# Substitutions in a minibinder for a PD-(D/E)XK endonuclease-like protein

The target is a PD-(D/E)XK endonuclease-like domain-containing protein from a Caulobacteraceae bacterium.

Target sequence: MSKVKKITVPQDKYERCKLLADWLNENVERCVWTEKVLIGNGYAGRCDGLVKMKDGSLAVIDLKNRKVNPKYGTAAYESDVAQLAAYSECIEEKPKAISVIIASNDPAVLQTREWERHEMDEAFNAFKCLVKVWAWTKNYTPPGMEL

Starting binder: MRHRIKILKKSELFAGFFADDVEVVEVEIDGKLLVFFYSKKSSDDDYDLFDSILKNGFEVEKQ

Modelled complex:
């Protein structure tokens, strides 16, 4: 059957790729899909991935390649959860959400943040407000987006 | 995914809501006008490598 493929990567990118691969091996059982367009009410987006976690849960994954300064804590922004929450809302199982940040600067580090459901819900509600306003300016009222 | 996506223009209403590594555009998908967002792909090959690792292989080796 399918074997895990070793991915050959350039030497100058190996450390970062290894950080990601190690995190996936420790936490993820399998990838369900990647780079999928999800359609909601009034909005759509391209989600980096849906994975089955080793603990049995489903999670939407967002990969970011950002500068990381450890003095300022995590590079996962509060606005990142809105992106993931909107993806999760398009999926019947309502997967949990994980931001994965791979440092674009030295030193190579990987940061992750698993968002709590209330954080996802609050961010999605804020995002919905913007969708409602946007749709109103277009003379549309998508389902569930009444002002 | 079998959606026909026609990109129309960037959305200014959503400016500043998402981080600068997220693109937000107005699109037509299957005849419906939608706001569409996605993580920007830089001209840098890093995202292609990360996507490949996520999709196919949790193991990497040096070139």
């Amino acid at each position: 059957m399918s074997k895990v493929k070793k991915i050959t990567v350039p030497q100058d990118k190996y450390e970062r790729c290894k950080l990601l691969a190690d995190w996936l091996n420790e936490n993820v059982e399998r990838c369900v899909w990647t780079e999928k367009v999800l359609i909601g009410n009034g909005y759509a987006g391209r989600c980096d991935g849906l994975v089955k976690m080793k603990d049995g849960s489903l999670a939407v994954i967002d990969l970011k390649n950002r500068k990381v300064n450890p003095k300022y804590g995590t590079a996962a922004y509060e606005s990142d959860v809105a992106q993931l929450a909107a993806y999760s809302e398009c999926i019947e199982e309502k997967p949990k959400a994980i931001s994965v940040i791979i440092a674009s600067n030295d030193p190579a580090v990987l940061q992750t943040r698993e968002w709590e459901r209330h954080e996802m819900d609050e961010a999605f509600n804020a995002f919905k407000c913007l969708v409602k306003v946007w749709a109103w300016t277009k003379n549309y009222t998508p389902p569930g987006m009444e002002l | 995914m079998r959606h026909r996506i026609k990109i129309l223009k960037k959305s200014e209403l959503f400016a500043g809501f998402f981080a600068d590594d997220v693109e937000v555009v107005e699109v037509e998908i299957d005849g419906k006008l939608l706001v569409f967002f996605y993580s920007k792909k830089s001209s840098d090959d890093d995202y292609d490598l990360f996507d490949s690792i996520l999709k196919n292989g949790f193991e990497v080796e040096k070139q």

All structures and binding changes here are computer predictions, not measurements.

## Round 1: F36P+Y38F

In the starting design, our first reference, binder Phe36 touches target Val37 and Ala44 through Arg46, while Tyr38 leans on that arginine. How does F36P+Y38F alter recognition of the target?

Predicted recognition is essentially unchanged, so the reference stays. Pro36 now meets target Tyr43 and Trp134, and Phe38 meets target Gln83, Tyr87 and Phe127. Those contacts belonged to binder Val35 and Phe37, suggesting that the strand compensates by slipping one residue.

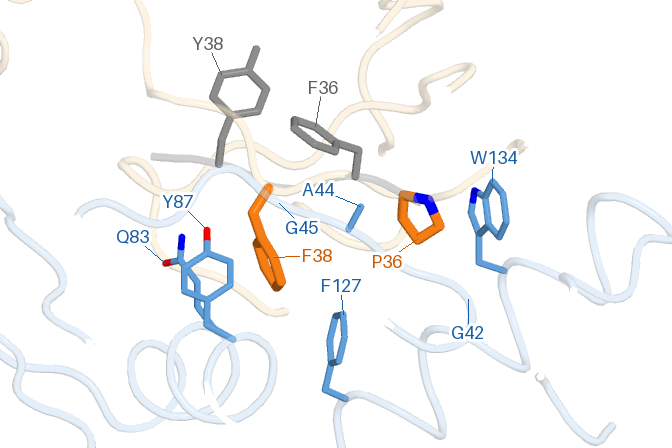
F36P and Y38F near target Tyr87, Phe127 and Trp134, with old side chains gray, new ones orange and target residues blue. The close-ups each come from a single predicted structure, whose polar contacts are dashed; the text follows the consensus of the predictions, so the two can differ.

## Round 2: F14L+L33G+Y38F+D51N

Binder Phe14 and Leu33 both touch target Trp134, Tyr38 touches target Arg46, and Asp51 faces like-charged target Glu35. Is F14L+L33G+Y38F+D51N favourable?

It is predicted to be neutral and is set aside. Leu14 covers less surface and Gly33 loses steady contact, while Phe38 again reaches target Tyr87. Asn51 swaps repulsion for a hydrogen bond, perhaps offsetting the losses.

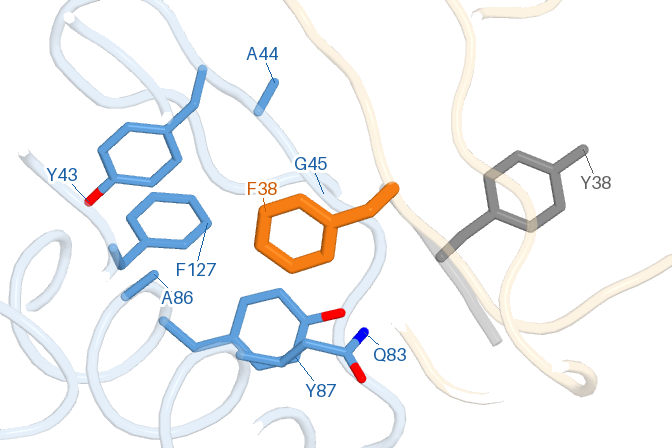
Y38F beside target Tyr43, Tyr87 and Phe127.

## Round 3: S11D+V35P

Binder loop residue Ser11 grazes target Trp134. Strand residue Val35 touches target Tyr43 and Trp134, with backbone hydrogen bonds to Gly42 and Ala44. Is S11D+V35P likely to hurt?

No, it is predicted to help, and it becomes the reference. Asp11 hydrogen-bonds to target Trp134. Pro35, lacking a backbone NH, loses the Gly42 bond but keeps the rest, and nearby binder Lys32 gains target Pro142, Pro143 and Met145. Proline may hold the strand in a useful shape, though either substitution could be responsible.

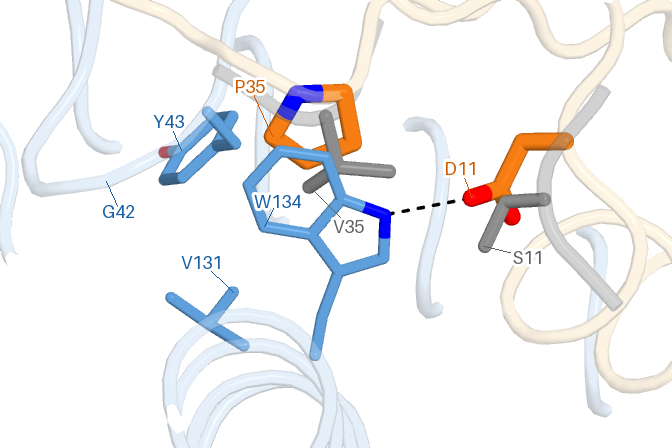
S11D and V35P near target Tyr43 and Trp134.

## Round 4: I5M+I29V+S39M+E61H

Binder Ser39 hydrogen-bonds to target Asp62, Lys64 and Gln83. On other binder strands, Ile5 touches target Val37, Ile29 brushes target Ile39, and Glu61 hydrogen-bonds to target Thr8. How does I5M+I29V+S39M+E61H look for binding?

Poor: predicted binding deteriorates sharply. Met5 keeps its partner and Val29 has no steady one. Met39 loses all three hydrogen bonds, and His61 loses the one to target Thr8. A greasy methionine in a polar site is a plausible main cause.

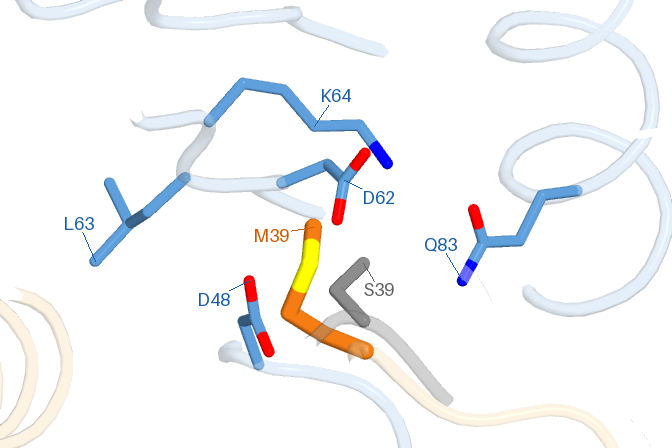
S39M among target Asp62, Lys64 and Gln83.

## Round 5: P35V+Y38F+K41R+D46A

Binder Pro35 rests on target Tyr43 and Trp134, and Tyr38 on target Arg46. Lys41 skims target Asp48, while Asp46 forms a salt bridge with target Lys13. Does P35V+Y38F+K41R+D46A make the association less stable?

Yes, the modelled association weakens. Phe38 keeps its contact, Ala46 loses the salt bridge, and Arg41 pairs with target Glu35 but approaches positive Arg46. Val35 regains the bond to target Gly42, yet binder Lys32 loses packing. Losing either the proline or the salt bridge could explain the decline.

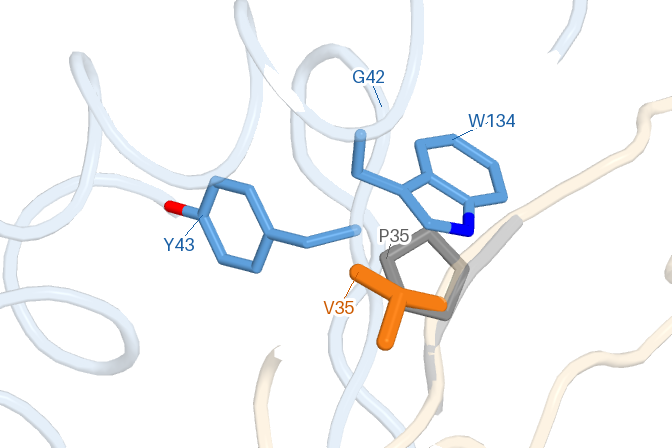
P35V beside target Gly42, Tyr43 and Trp134.

## Round 6: Y38R+F50E

Binder Tyr38 lies against target Arg46, and helix residue Phe50 against target Cys17, Leu20, Asn65 and Ile102. Could Y38R+F50E boost binding?

No, predicted binding stays level. Arg38 remains beside target Arg46 despite their matching charges. Glu50 forms a salt bridge with target Arg16 and a hydrogen bond with Asn65, which may repay the loss of the ring.

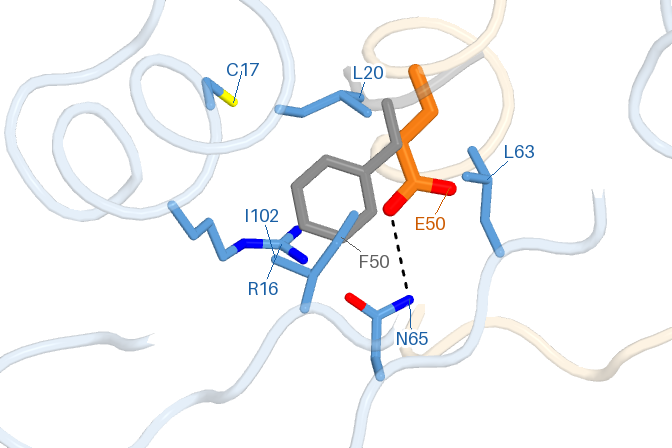
F50E among target Arg16, Leu20 and Asn65.

## Round 7: D30N+S42T

In the binder's loops, Asp30 grazes target Ile39 and Ser42 hydrogen-bonds to target Asn65. What does D30N+S42T do to recognition?

Computed recognition hardly moves. Asn30 remains peripheral and Thr42 loses the hydrogen bond, so these positions probably contribute little.

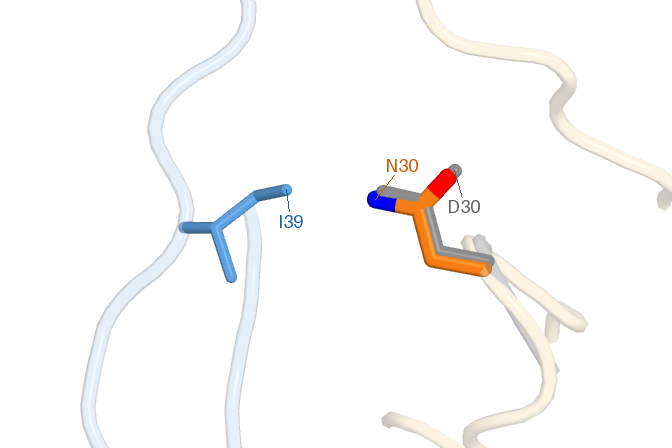
D30N near target Ile39.

## Round 8: L13N+P35L+S52I+Q63L

Binder Leu13 covers target helix residues Leu130, Val133 and Trp134, and Pro35 meets target Tyr43 and Trp134. Ser52 brushes target Ile7, and Gln63 touches target Thr8. Is L13N+P35L+S52I+Q63L a favourable change?

No, the prediction is unfavourable. Ile52 settles against target Ile7 and Leu63 keeps its contacts, but Asn13 lets go of the helix and Leu35 loses target Tyr43. Lost hydrophobic packing is the likely cost.

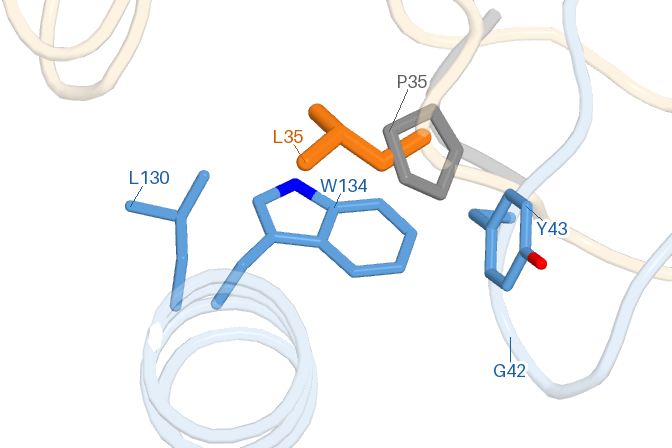
P35L near target Tyr43, Leu130 and Trp134.

## Round 9: P35V+Y38F

The reference, still from round 3, has Pro35 against target Tyr43 and Trp134, and Tyr38 against target Arg46. Would P35V+Y38F hurt the interaction?

Yes, it is predicted to hurt. Both positions keep their packing and Val35 adds the bond to target Gly42, but binder Lys32 and Leu34 lose target Pro142. This suggests that proline matters by positioning its neighbours.

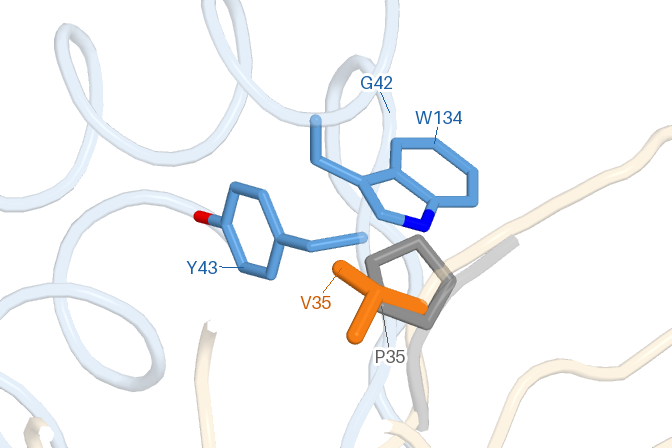
P35V with target Gly42, Tyr43 and Trp134.

## Round 10: F17M+K55Y

On the binder's helices, Phe17 touches target Ala82 and Leu130, and Lys55 touches target Thr34. How does F17M+K55Y look?

Unremarkable, with predicted binding about the same. Met17 lies against target Phe127 and Leu130, and Tyr55 retains its partner. A flexible hydrophobic side chain seems adequate at position 17.

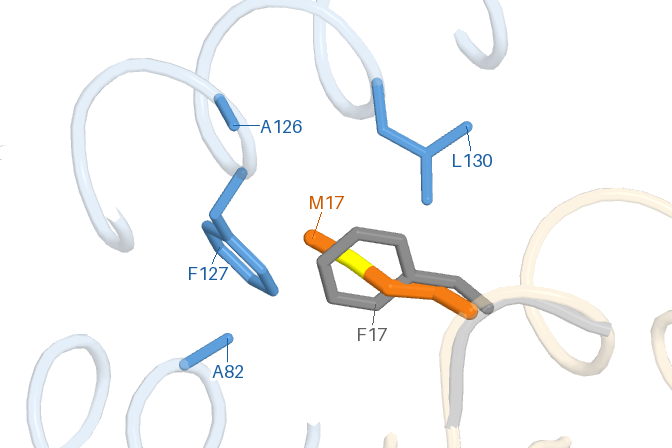
F17M among target Ala82, Phe127 and Leu130.

## Round 11: Y38F+E59D

Binder Tyr38 touches target Arg46, while Glu59 touches target Lys6 and pairs its backbone with target Ile7. Does Y38F+E59D destabilise the association?

No, modelled stability is similar. These contacts all survive, probably because shortening a side chain leaves backbone pairing intact. With Y38F tolerated here, P35V looks the likelier cause of round 9's decline.

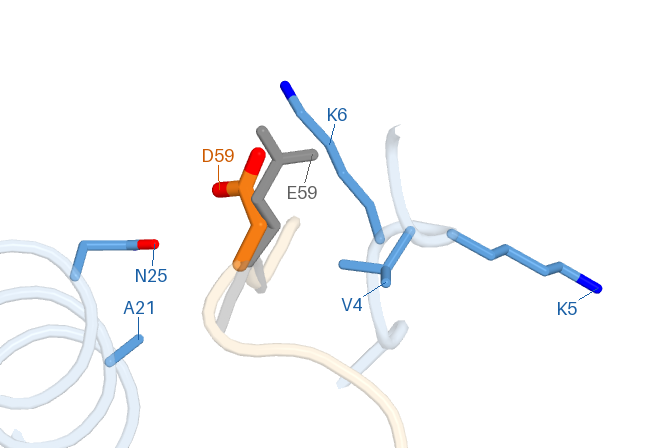
E59D near target Val4, Lys5 and Lys6.

## Round 12: F14Y+I29V+L33M+F37I

Binder Phe37 nestles among target Tyr43, Gln83, Ala86, Tyr87 and Phe127. Binder Phe14 and Leu33 touch target Trp134, and Ile29 skims target Ile39. Could F14Y+I29V+L33M+F37I strengthen binding?

No, binding is expected to stay level. Ile37 contacts less of the pocket but remains hydrophobic. Tyr14 hydrogen-bonds to the backbone of target Val131, Val29 meets target Ile39, and Met33 adds target Lys138, possibly making up the difference.

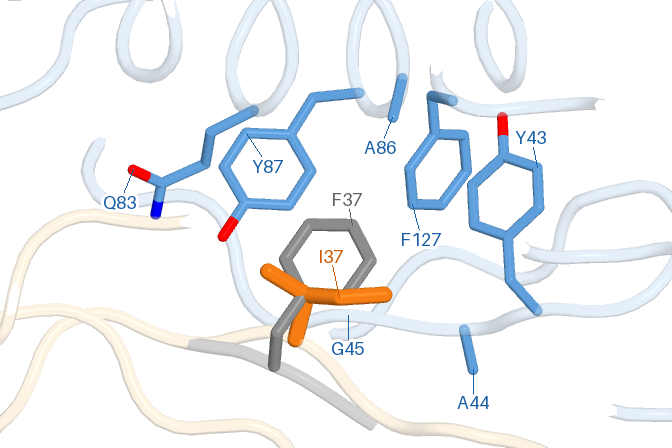
F37I among target Tyr43, Tyr87 and Phe127.

## Round 13: A19P+Y38R+S39N+D51L

Binder Ala19 contacts target Tyr77 and Ser79, and Tyr38 touches target Arg46. Ser39 hydrogen-bonds to target Asp62, Lys64 and Gln83, while Asp51 faces target Glu35. How does A19P+Y38R+S39N+D51L alter recognition?

Predicted recognition improves, making this the new reference. Pro19 and Arg38 stay on target Tyr77 and Arg46. Asn39 keeps serine's partners and adds target Asp48 and the Leu63 backbone. Leu51 removes a like-charge pairing and packs against target Glu35, Asp48 and Leu63. These last two substitutions seem the likeliest contributors, though neither is tested alone.

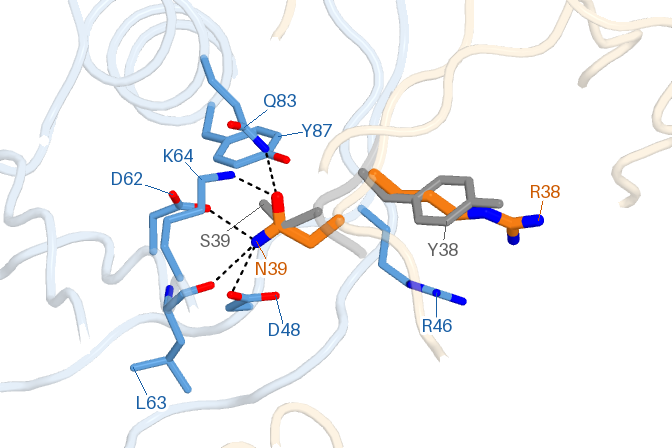
S39N and Y38R near target Arg46, Asp48, Asp62 and Lys64.

## Round 14: D11S+F14L+R38Y+L51N

Binder Asp11 hydrogen-bonds to target Trp134, and Phe14 spans target Phe127, Leu130, Val131 and Trp134. Arg38 touches target Arg46, and Leu51 touches target Glu35, Asp48 and Leu63. Does D11S+F14L+R38Y+L51N favour binding?

No, it is computed to be unfavourable. Tyr38 keeps its contact, but Ser11 loses the hydrogen bond, Leu14 loses target Phe127 and Val131, and Asn51 retains only target Glu35. Leu14 and Asn51 were tolerated in round 2, so giving up Asp11 or Leu51 may matter most.

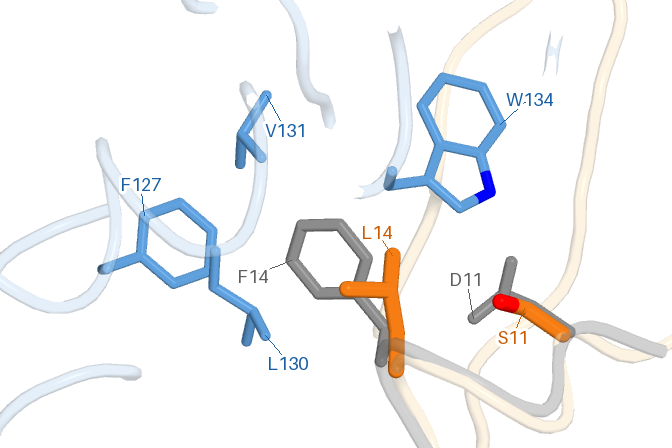
D11S and F14L beside target Phe127, Val131 and Trp134.

## Round 15: L13M+F37R

Binder Leu13 rests on target Leu130, Val133 and Trp134, while Phe37 occupies the aromatic pocket. Is L13M+F37R likely to hurt?

Yes, the predicted damage is large. Met13 shifts to target Val133 and Thr137. Arg37 keeps its backbone bonds but packs only against target Phe127. Since isoleucine was tolerated here, placing a charge in the pocket is the probable problem.

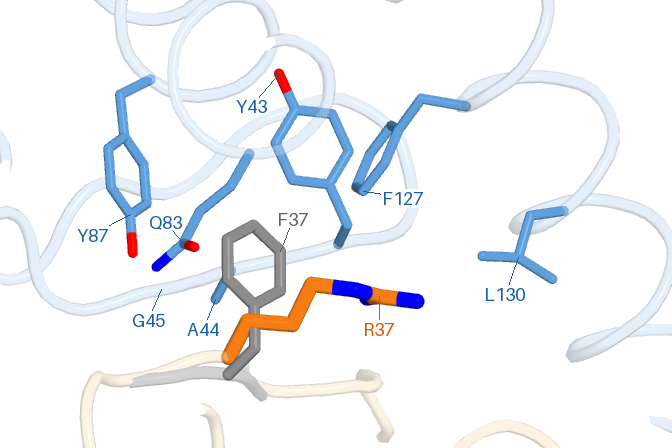
F37R among target Tyr43, Tyr87 and Phe127.

## Round 16: H3Y+L33M+D46L+L54N

Binder Leu54 sits among target Leu24, Cys31, Thr34 and Leu63. His3 touches target Val37 and Ile39, Leu33 touches target Trp134 and Tyr140, and Asp46 pairs with target Lys13. How does H3Y+L33M+D46L+L54N look for binding?

Very poor: modelled binding falls steeply. Tyr3 loses target Val37, Met33 loses target Tyr140, and Leu46 trades its salt bridge for target Cys17, Leu20 and Leu63. Asn54 merely grazes target Lys5 and Glu29. Rearranging the helix's hydrophobic face apparently displaces it.

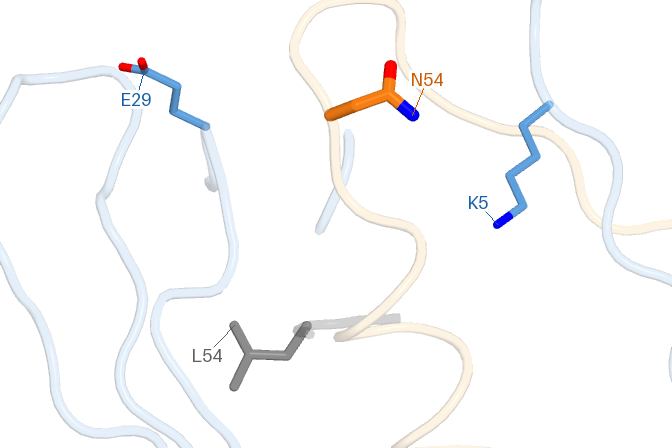
L54N near target Lys5 and Glu29, with the old binder overlaid on the new pose.

## What this target wants

The best design comes from round 13. It carries S11D+A19P+V35P+Y38R+S39N+D51L and is predicted to bind better than the start.

Final binder: MRHRIKILKKDELFAGFFPDDVEVVEVEIDGKLLPFFRNKKSSDDDYDLFLSILKNGFEVEKQ

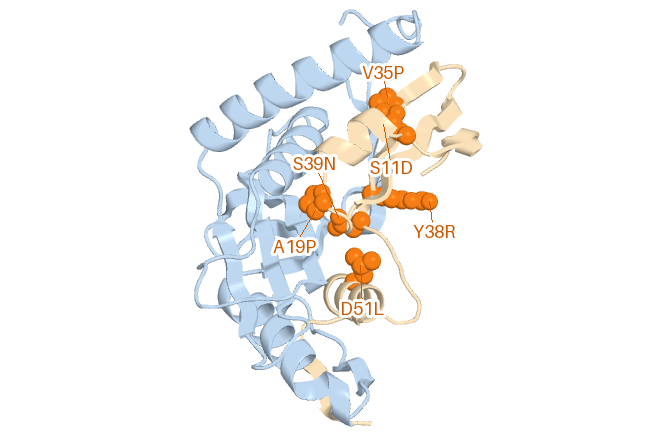
The final complex, with the target pale blue, the binder pale orange and substituted side chains as orange spheres.

The predictions favour a binder strand paired with target Ala44 and Arg46. It does best with proline at 35, a hydrophobic residue at 37, and a compact hydrogen-bonding residue such as asparagine at 39. Binder residues 59 to 63 add backbone pairing with target Ile7 and Val9.

They also favour hydrophobic helix faces: binder Leu13 and Phe14 against target Leu130 and Trp134, and binder Leu51 and Leu54 around target Leu63. Binder Asp11 adds a hydrogen bond to target Trp134. Binder positions 17, 30, 38 and 50 appear more forgiving.

The substitutions to avoid are valine or leucine at 35, arginine at 37, methionine at 39, and asparagine at 13 or 54. Each was tried alongside others, so its individual cost remains an inference.